# Editing a nanobody against a TnsA domain protein

The target is a TnsA endonuclease N-terminal domain-containing protein from Paenibacillus.

Target sequence: MRHYQLPYTPIVMPRSKKYGNNYWNSKGPKVDRDVILYSDLEYDHWVRIETTPDVIEYCEQPLEITYVLNDKQHRTIFDMCELHRNGSRIFVEVKYEKT

Starting nanobody, numbered sequentially along the chain: QVQLVESGGGSVQAGGSLRLSCAASGNTYRIYNLGWFRQAPGKEREGVAALSIFFRSTYYADSVKGRFTVSLDNAKNTVYLQMNSLKPEDTALYYCAAIKSVIIGDPLYPGFYDYWGQGTQVTVSA

Predicted starting complex, target first:
Amino acid sequence: MRHYQLPYTPIVMPRSKKYGNNYWNSKGPKVDRDVILYSDLEYDHWVRIETTPDVIEYCEQPLEITYVLNDKQHRTIFDMCELHRNGSRIFVEVKYEKT
Amino acid sequence: QVQLVESGGGSVQAGGSLRLSCAASGNTYRIYNLGWFRQAPGKEREGVAALSIFFRSTYYADSVKGRFTVSLDNAKNTVYLQMNSLKPEDTALYYCAAIKSVIIGDPLYPGFYDYWGQGTQVTVSA
Repeated sequence: MRHYQLPYTPIVMPRSKKYGNNYWNSKGPKVDRDVILYSDLEYDHWVRIETTPDVIEYCEQPLEITYVLNDKQHRTIFDMCELHRNGSRIFVEVKYEKT
Repeated sequence: QVQLVESGGGSVQAGGSLRLSCAASGNTYRIYNLGWFRQAPGKEREGVAALSIFFRSTYYADSVKGRFTVSLDNAKNTVYLQMNSLKPEDTALYYCAAIKSVIIGDPLYPGFYDYWGQGTQVTVSA
């Protein structure tokens, strides 16, 4: 039985016009389970983290949060949480990464 | 893409002060962390001070706590490093860095940062 360090359960997105009908379902070696990704950008990011030695675990669609920035309320769904060997967690919004 | 340009480096005697600036331009939307890093000759790049916009918090290496202060001017998209009580061991090339991801853990780890400036030299003589 696999024990995960990250406390998140992947949020499964409904197939609709809002989210599109394209998705990827692949076995994730680092997490030893199926991983569902909802865009080519998410898939490309997933390949990168699966091949990055310092990333030891991850969770797709880990959570939605509400936060305040510059006195305005914001809401975001991160596409990925990565757990690094040093214990840090990185929450990624794929369309904004490296833009 | 994000462009980072550092300035304010120079030579000072031990005990002196310098203020470094890092101007950010380009697509700065959703930068969640900004940081100052340094590299002395023959050494690995190390985190000095970082600022999380997401958590509204600052982080400092133990070697600079109480002497250095990081701050952000949102209106100018400029992050500053005020360096007081400088020591010869602070001599290094100082870099500004940024990332568009939220870091929980060690925001002083250089390997998390995607965007880097060219660096500004700080030299502290005895």

Every structure and every shift in binding here comes from computation, not measurement.

## Step 1: I104->Y

Does the binder edit I104->Y damage binding?

Prediction: It does; binding suffers.

In CDR3, I104 packs against target R89 and F91 and hydrogen-bonds to R89, backbone to backbone. The tyrosine variant has no reliable pose; perhaps its ring is too bulky here. The template, meaning the best design so far, remains the starting nanobody.

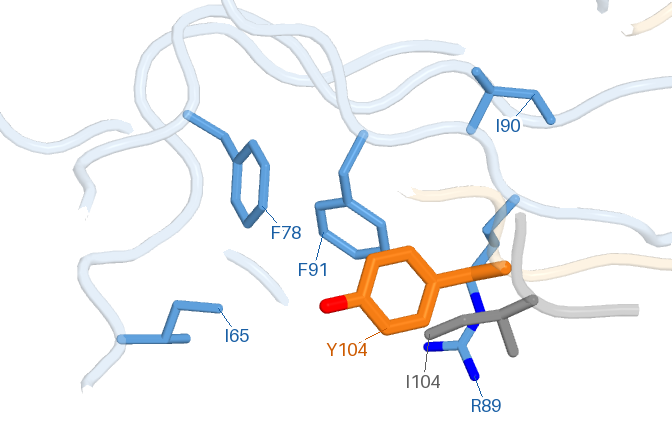
I104->Y overlaid on the template's pose near target R89 and F91, with the old side chain gray, the new orange and target residues blue. Dashes in these pictures mark polar contacts in a single prediction; some don't hold up in repeat predictions, and the text doesn't count them.

## Step 2: Y115->T

Does Y115->T disrupt association with the target?

Prediction: Yes, association is disrupted.

CDR3's Y115 lies against target K98 and hydrogen-bonds to its backbone. Threonine is probably too short to do the same, though the variant's placement is uncertain. Y115 stays.

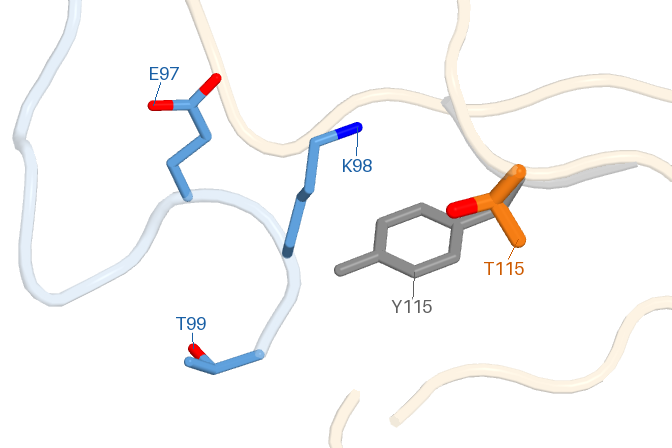
Y115->T overlaid on the template's pose beside target E97, K98 and T99.

## Step 3: I104->V and G105->L

Do I104->V and G105->L together reduce the binder's hold?

Prediction: Yes, the hold is reduced.

Valine shortens the CDR3 side chain resting on target R89 and F91, while leucine replaces a flexible glycine that grazes target S88. No dependable pose emerges, and either edit could be responsible. Neither is kept.

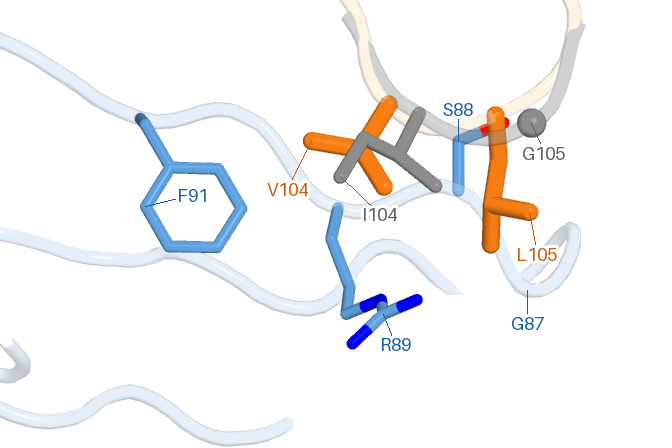
I104->V and G105->L overlaid on the template's pose near target S88, R89 and F91.

## Step 4: F112->S

Is there any binding benefit from F112->S?

Prediction: None. It's a liability.

CDR3's F112 rests on target H84, S88 and I90. The variant cannot be placed with confidence, but a small polar serine would presumably leave that patch uncovered. F112 stays.

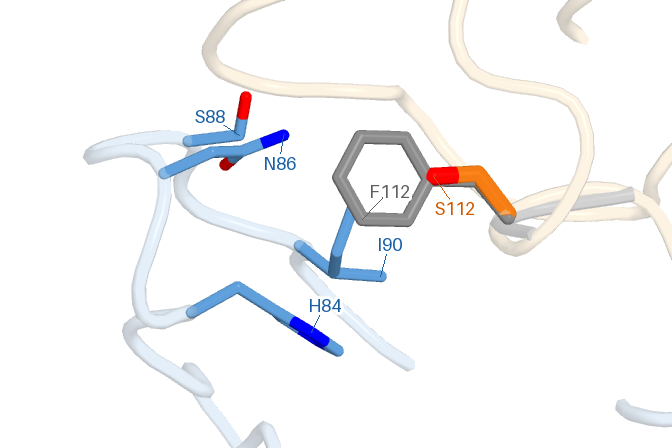
F112->S overlaid on the template's pose near target H84, S88 and I90.

## Step 5: Y32->F

Is the Y32->F version a better binder than the template?

Prediction: Yes, it's the better binder.

Without its hydroxyl, this CDR1 residue gives up a hydrogen bond to target E93 and packs against target Y67 instead. Nonpolar contact seems worth more here than a bond that must compete with water. F32 joins the template.

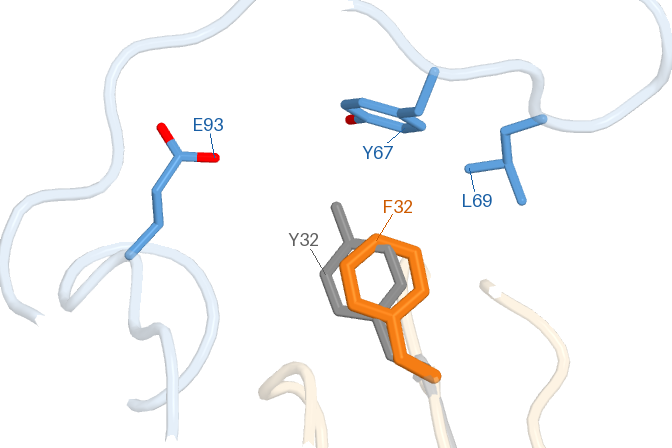
Y32->F with target Y67, L69 and E93.

## Step 6: S101->R

How does S101->R affect the thermodynamic favorability of binding?

Prediction: It goes down sharply.

CDR3's S101 touches target V92 and hydrogen-bonds to target E97. Arginine could in principle pair with that glutamate, yet no reliable pose emerges. This template's loop may not accommodate the longer side chain, and the edit is set aside.

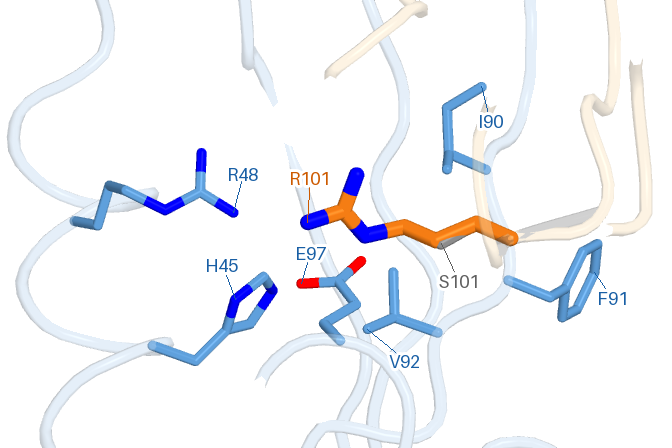
S101->R overlaid on the template's pose near target I90, V92 and E97.

## Step 7: N27->D and K100->H

Do N27->D and K100->H together damage binding?

Prediction: They do; binding suffers.

CDR1's N27 packs against and hydrogen-bonds to target T99, while CDR3's K100 only brushes target Y96 and T99. Neither replacement maintains contact with the target. Losing the asparagine's bonds is a plausible cause, but the edits are not tested separately. Both are dropped.

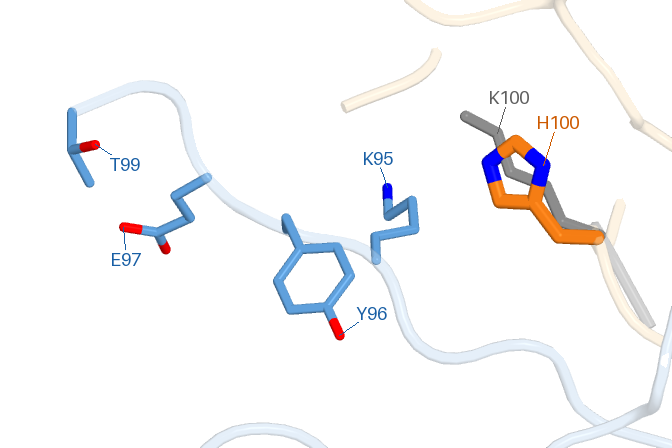
K100->H with target Y96, E97 and T99.

## Step 8: V102->W

Does V102->W disrupt association with the target?

Prediction: No, association is promoted.

This CDR3 position keeps its backbone hydrogen bond with target F91 and its contact with target F78, and now packs against F91 too. The broad indole probably covers this aromatic patch better than valine.

Elsewhere, binder F32 gains target I65 and F78, binder F54 shifts from target I65 to L69, and binder Y109 loses a hydrogen bond to target D54. W102 is carried forward.

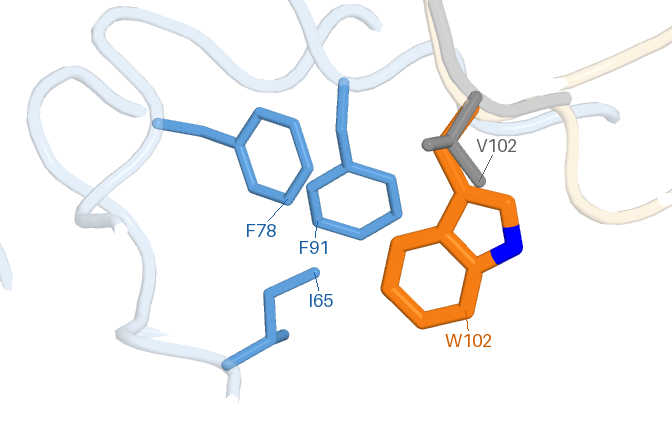
V102->W with target I65, F78 and F91.

## Step 9: F32->H and F54->N

Do F32->H and F54->N together loosen the binder's hold?

Prediction: Yes, the hold is greatly reduced.

In the template, CDR1's F32 covers target I65 and F78, and CDR2's F54 covers target Y67 and L69. Polar replacements likely suit this hydrophobic surface poorly, although the pose is uncertain and neither edit can be blamed alone. Both phenylalanines stay.

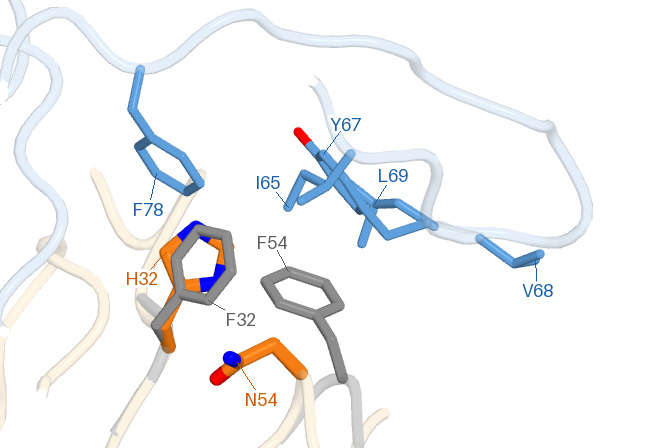
F32->H and F54->N overlaid on the template's pose near target I65, Y67, L69 and F78.

## Step 10: R30->L

Does binding gain anything from R30->L?

Prediction: Nothing. It's a serious liability.

CDR1's R30 forms a salt bridge with target E93 and lies against target Y67 and Y96. The variant finds no convincing pose, plausibly because leucine has neither arginine's charge nor its reach. R30 stays.

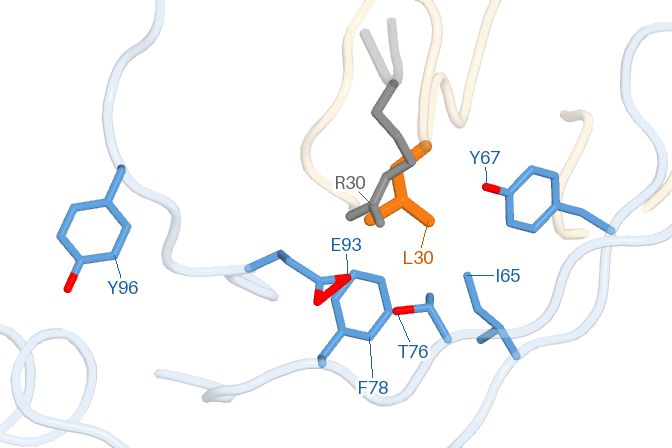
R30->L with target Y67, E93 and Y96.

## Step 11: I99->T

Does the I99->T version bind better than the template?

Prediction: Yes, it binds better.

Neither residue at this CDR3 position makes lasting contact with the target, so direct contacts do not explain the result. Binder W102 newly reaches target I65, and binder Y109 meets target H84, suggesting that the loop settles differently. The template takes the threonine.

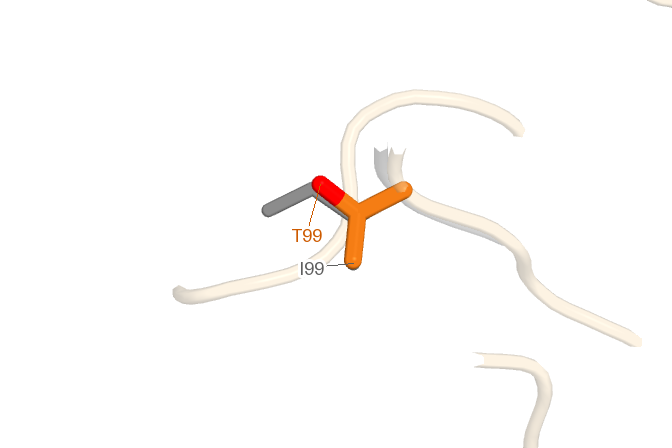
I99->T, with no target residue close enough to draw.

## Step 12: S101->R and L108->G

How do S101->R and L108->G together affect the favorability of binding?

Prediction: It goes up.

Where S101 now only skims target I90, F91 and V92, arginine packs against I90 and V92 and forms a salt bridge with target E97. Position 108, also in CDR3, has no steady target contact before or after.

The same arginine is predicted to do much harm in step 6. Here the binder also carries W102, T99 and G108, any of which might help the loop accommodate it. Both edits are kept, with neither earning sole credit.

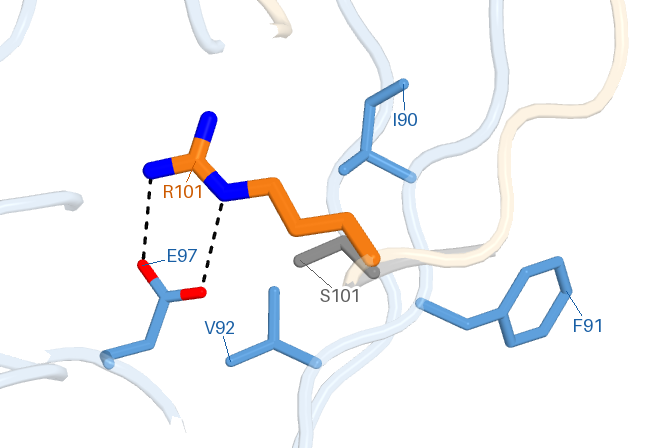
S101->R with target I90, F91, V92 and E97.

## Step 13: W102->Q and I104->D

Do W102->Q and I104->D together damage binding?

Prediction: They do; binding suffers badly.

Both CDR3 positions keep their backbone hydrogen bonds. However, Q102 loses target I65 while still touching F78 and F91, and D104 no longer packs against target R89 or F91. Binder F54 also trades target V68 and L69 for I65. Backbone pairing alone appears insufficient without hydrophobic packing, though each edit's share is unknown. Neither is kept.

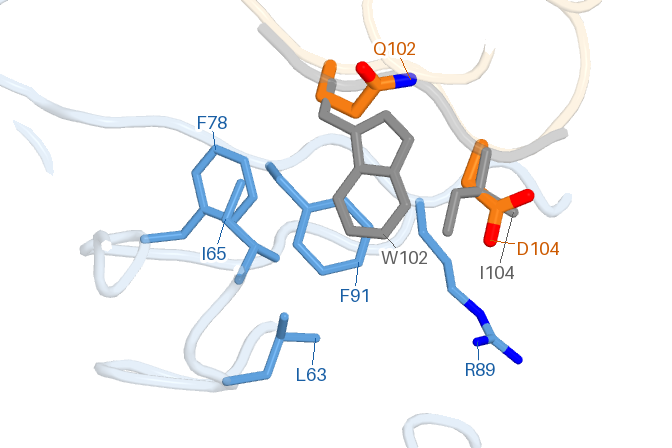
W102->Q and I104->D with target I65, F78, R89 and F91.

## Step 14: Y109->S

Does Y109->S disrupt association?

Prediction: No, association is essentially unaffected.

CDR3's Y109 leans on target H84, whereas serine merely grazes target N86. The ring's contact apparently contributes little. The template is unchanged.

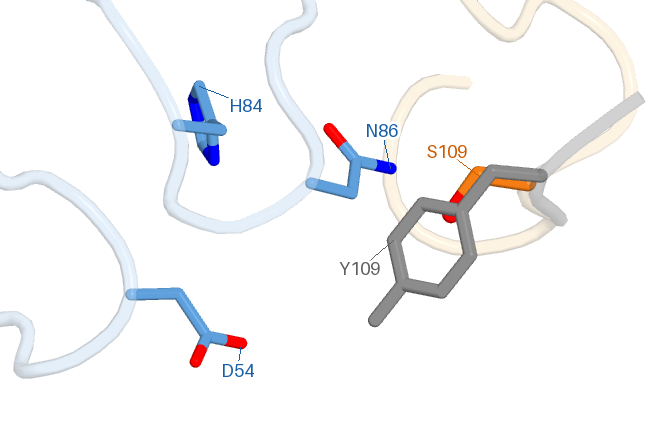
Y109->S with target D54, H84 and N86.

## Step 15: F54->I

Does F54->I weaken the binder's hold?

Prediction: No, the hold is about the same.

Isoleucine in CDR2 keeps contact with target Y67 but loses V68 and L69, while binder R30 gains a hydrogen bond to target Y67. A smaller hydrophobic residue seems adequate, perhaps helped by that bond. The template retains F54.

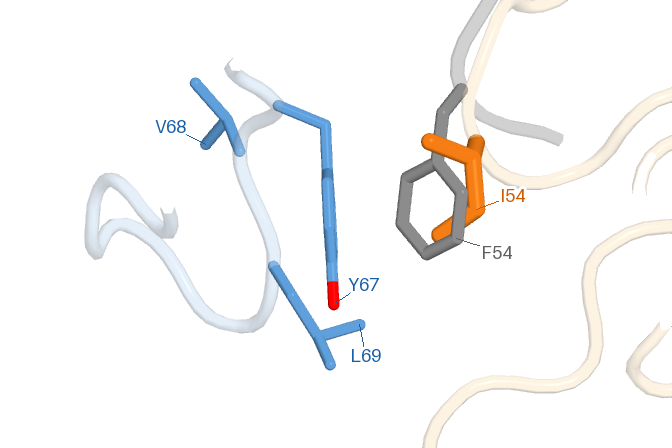
F54->I with target Y67, V68 and L69.

## Step 16: Y109->F

Is there any binding benefit from Y109->F?

Prediction: No clear benefit, no clear harm.

Phenylalanine sits against target H84 just as tyrosine does. Together with step 14, this suggests a tolerant CDR3 position. Y109 stays.

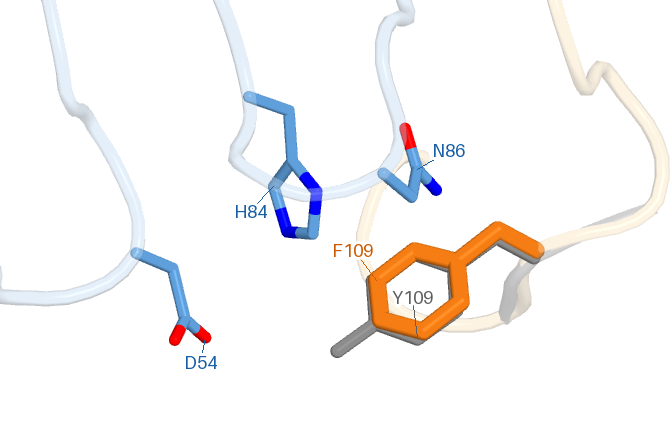
Y109->F with target D54, H84 and N86.

## The resulting design

The best design is the template from step 12, carrying Y32->F, I99->T, S101->R, V102->W and L108->G. It is predicted to bind far better than the starting nanobody, and its interface is modelled with confidence.

Final sequence: QVQLVESGGGSVQAGGSLRLSCAASGNTYRIFNLGWFRQAPGKEREGVAALSIFFRSTYYADSVKGRFTVSLDNAKNTVYLQMNSLKPEDTALYYCAATKRWIIGDPGYPGFYDYWGQGTQVTVSA

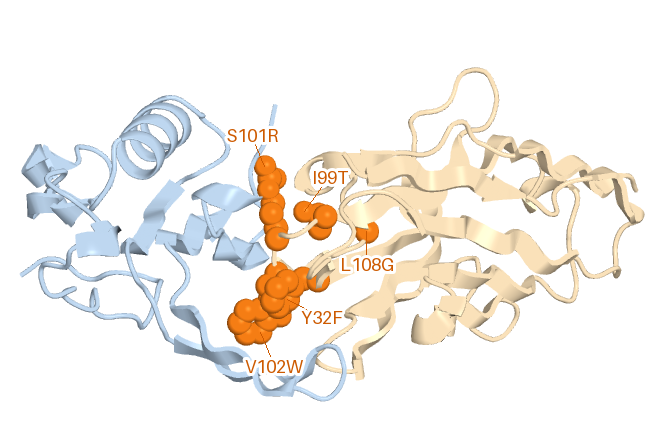
The final complex, with the target pale blue, the binder pale orange and side chains that differ from the start as orange spheres.

## What does this target want from a binder?

The predictions favor a CDR3 that pairs its backbone with the target strand at R89 and F91 and surrounds those bonds with hydrophobic side chains. That means a large aromatic at binder position 102 over target I65, F78 and F91, isoleucine at 104, and binder I103 and F112 against target I90.

In the binder's other loops, they favor phenylalanine at 32 and a hydrophobic residue at 54, both near target Y67. Positive charge complements this packing: binder R30 pairs with target E93, and binder R101 with target E97, though R101 is favored only alongside other CDR3 edits. Even a position without target contact can matter, as threonine at binder 99 suggests, while 109 touches the target yet tolerates both serine and phenylalanine.

The predictions argue against making the binder pairs 32 and 54 or 102 and 104 polar, placing tyrosine at 104, and replacing R30 with leucine or F112 with serine. On the earlier templates, they also disfavor Y115->T, I104->V with G105->L, and N27->D with K100->H.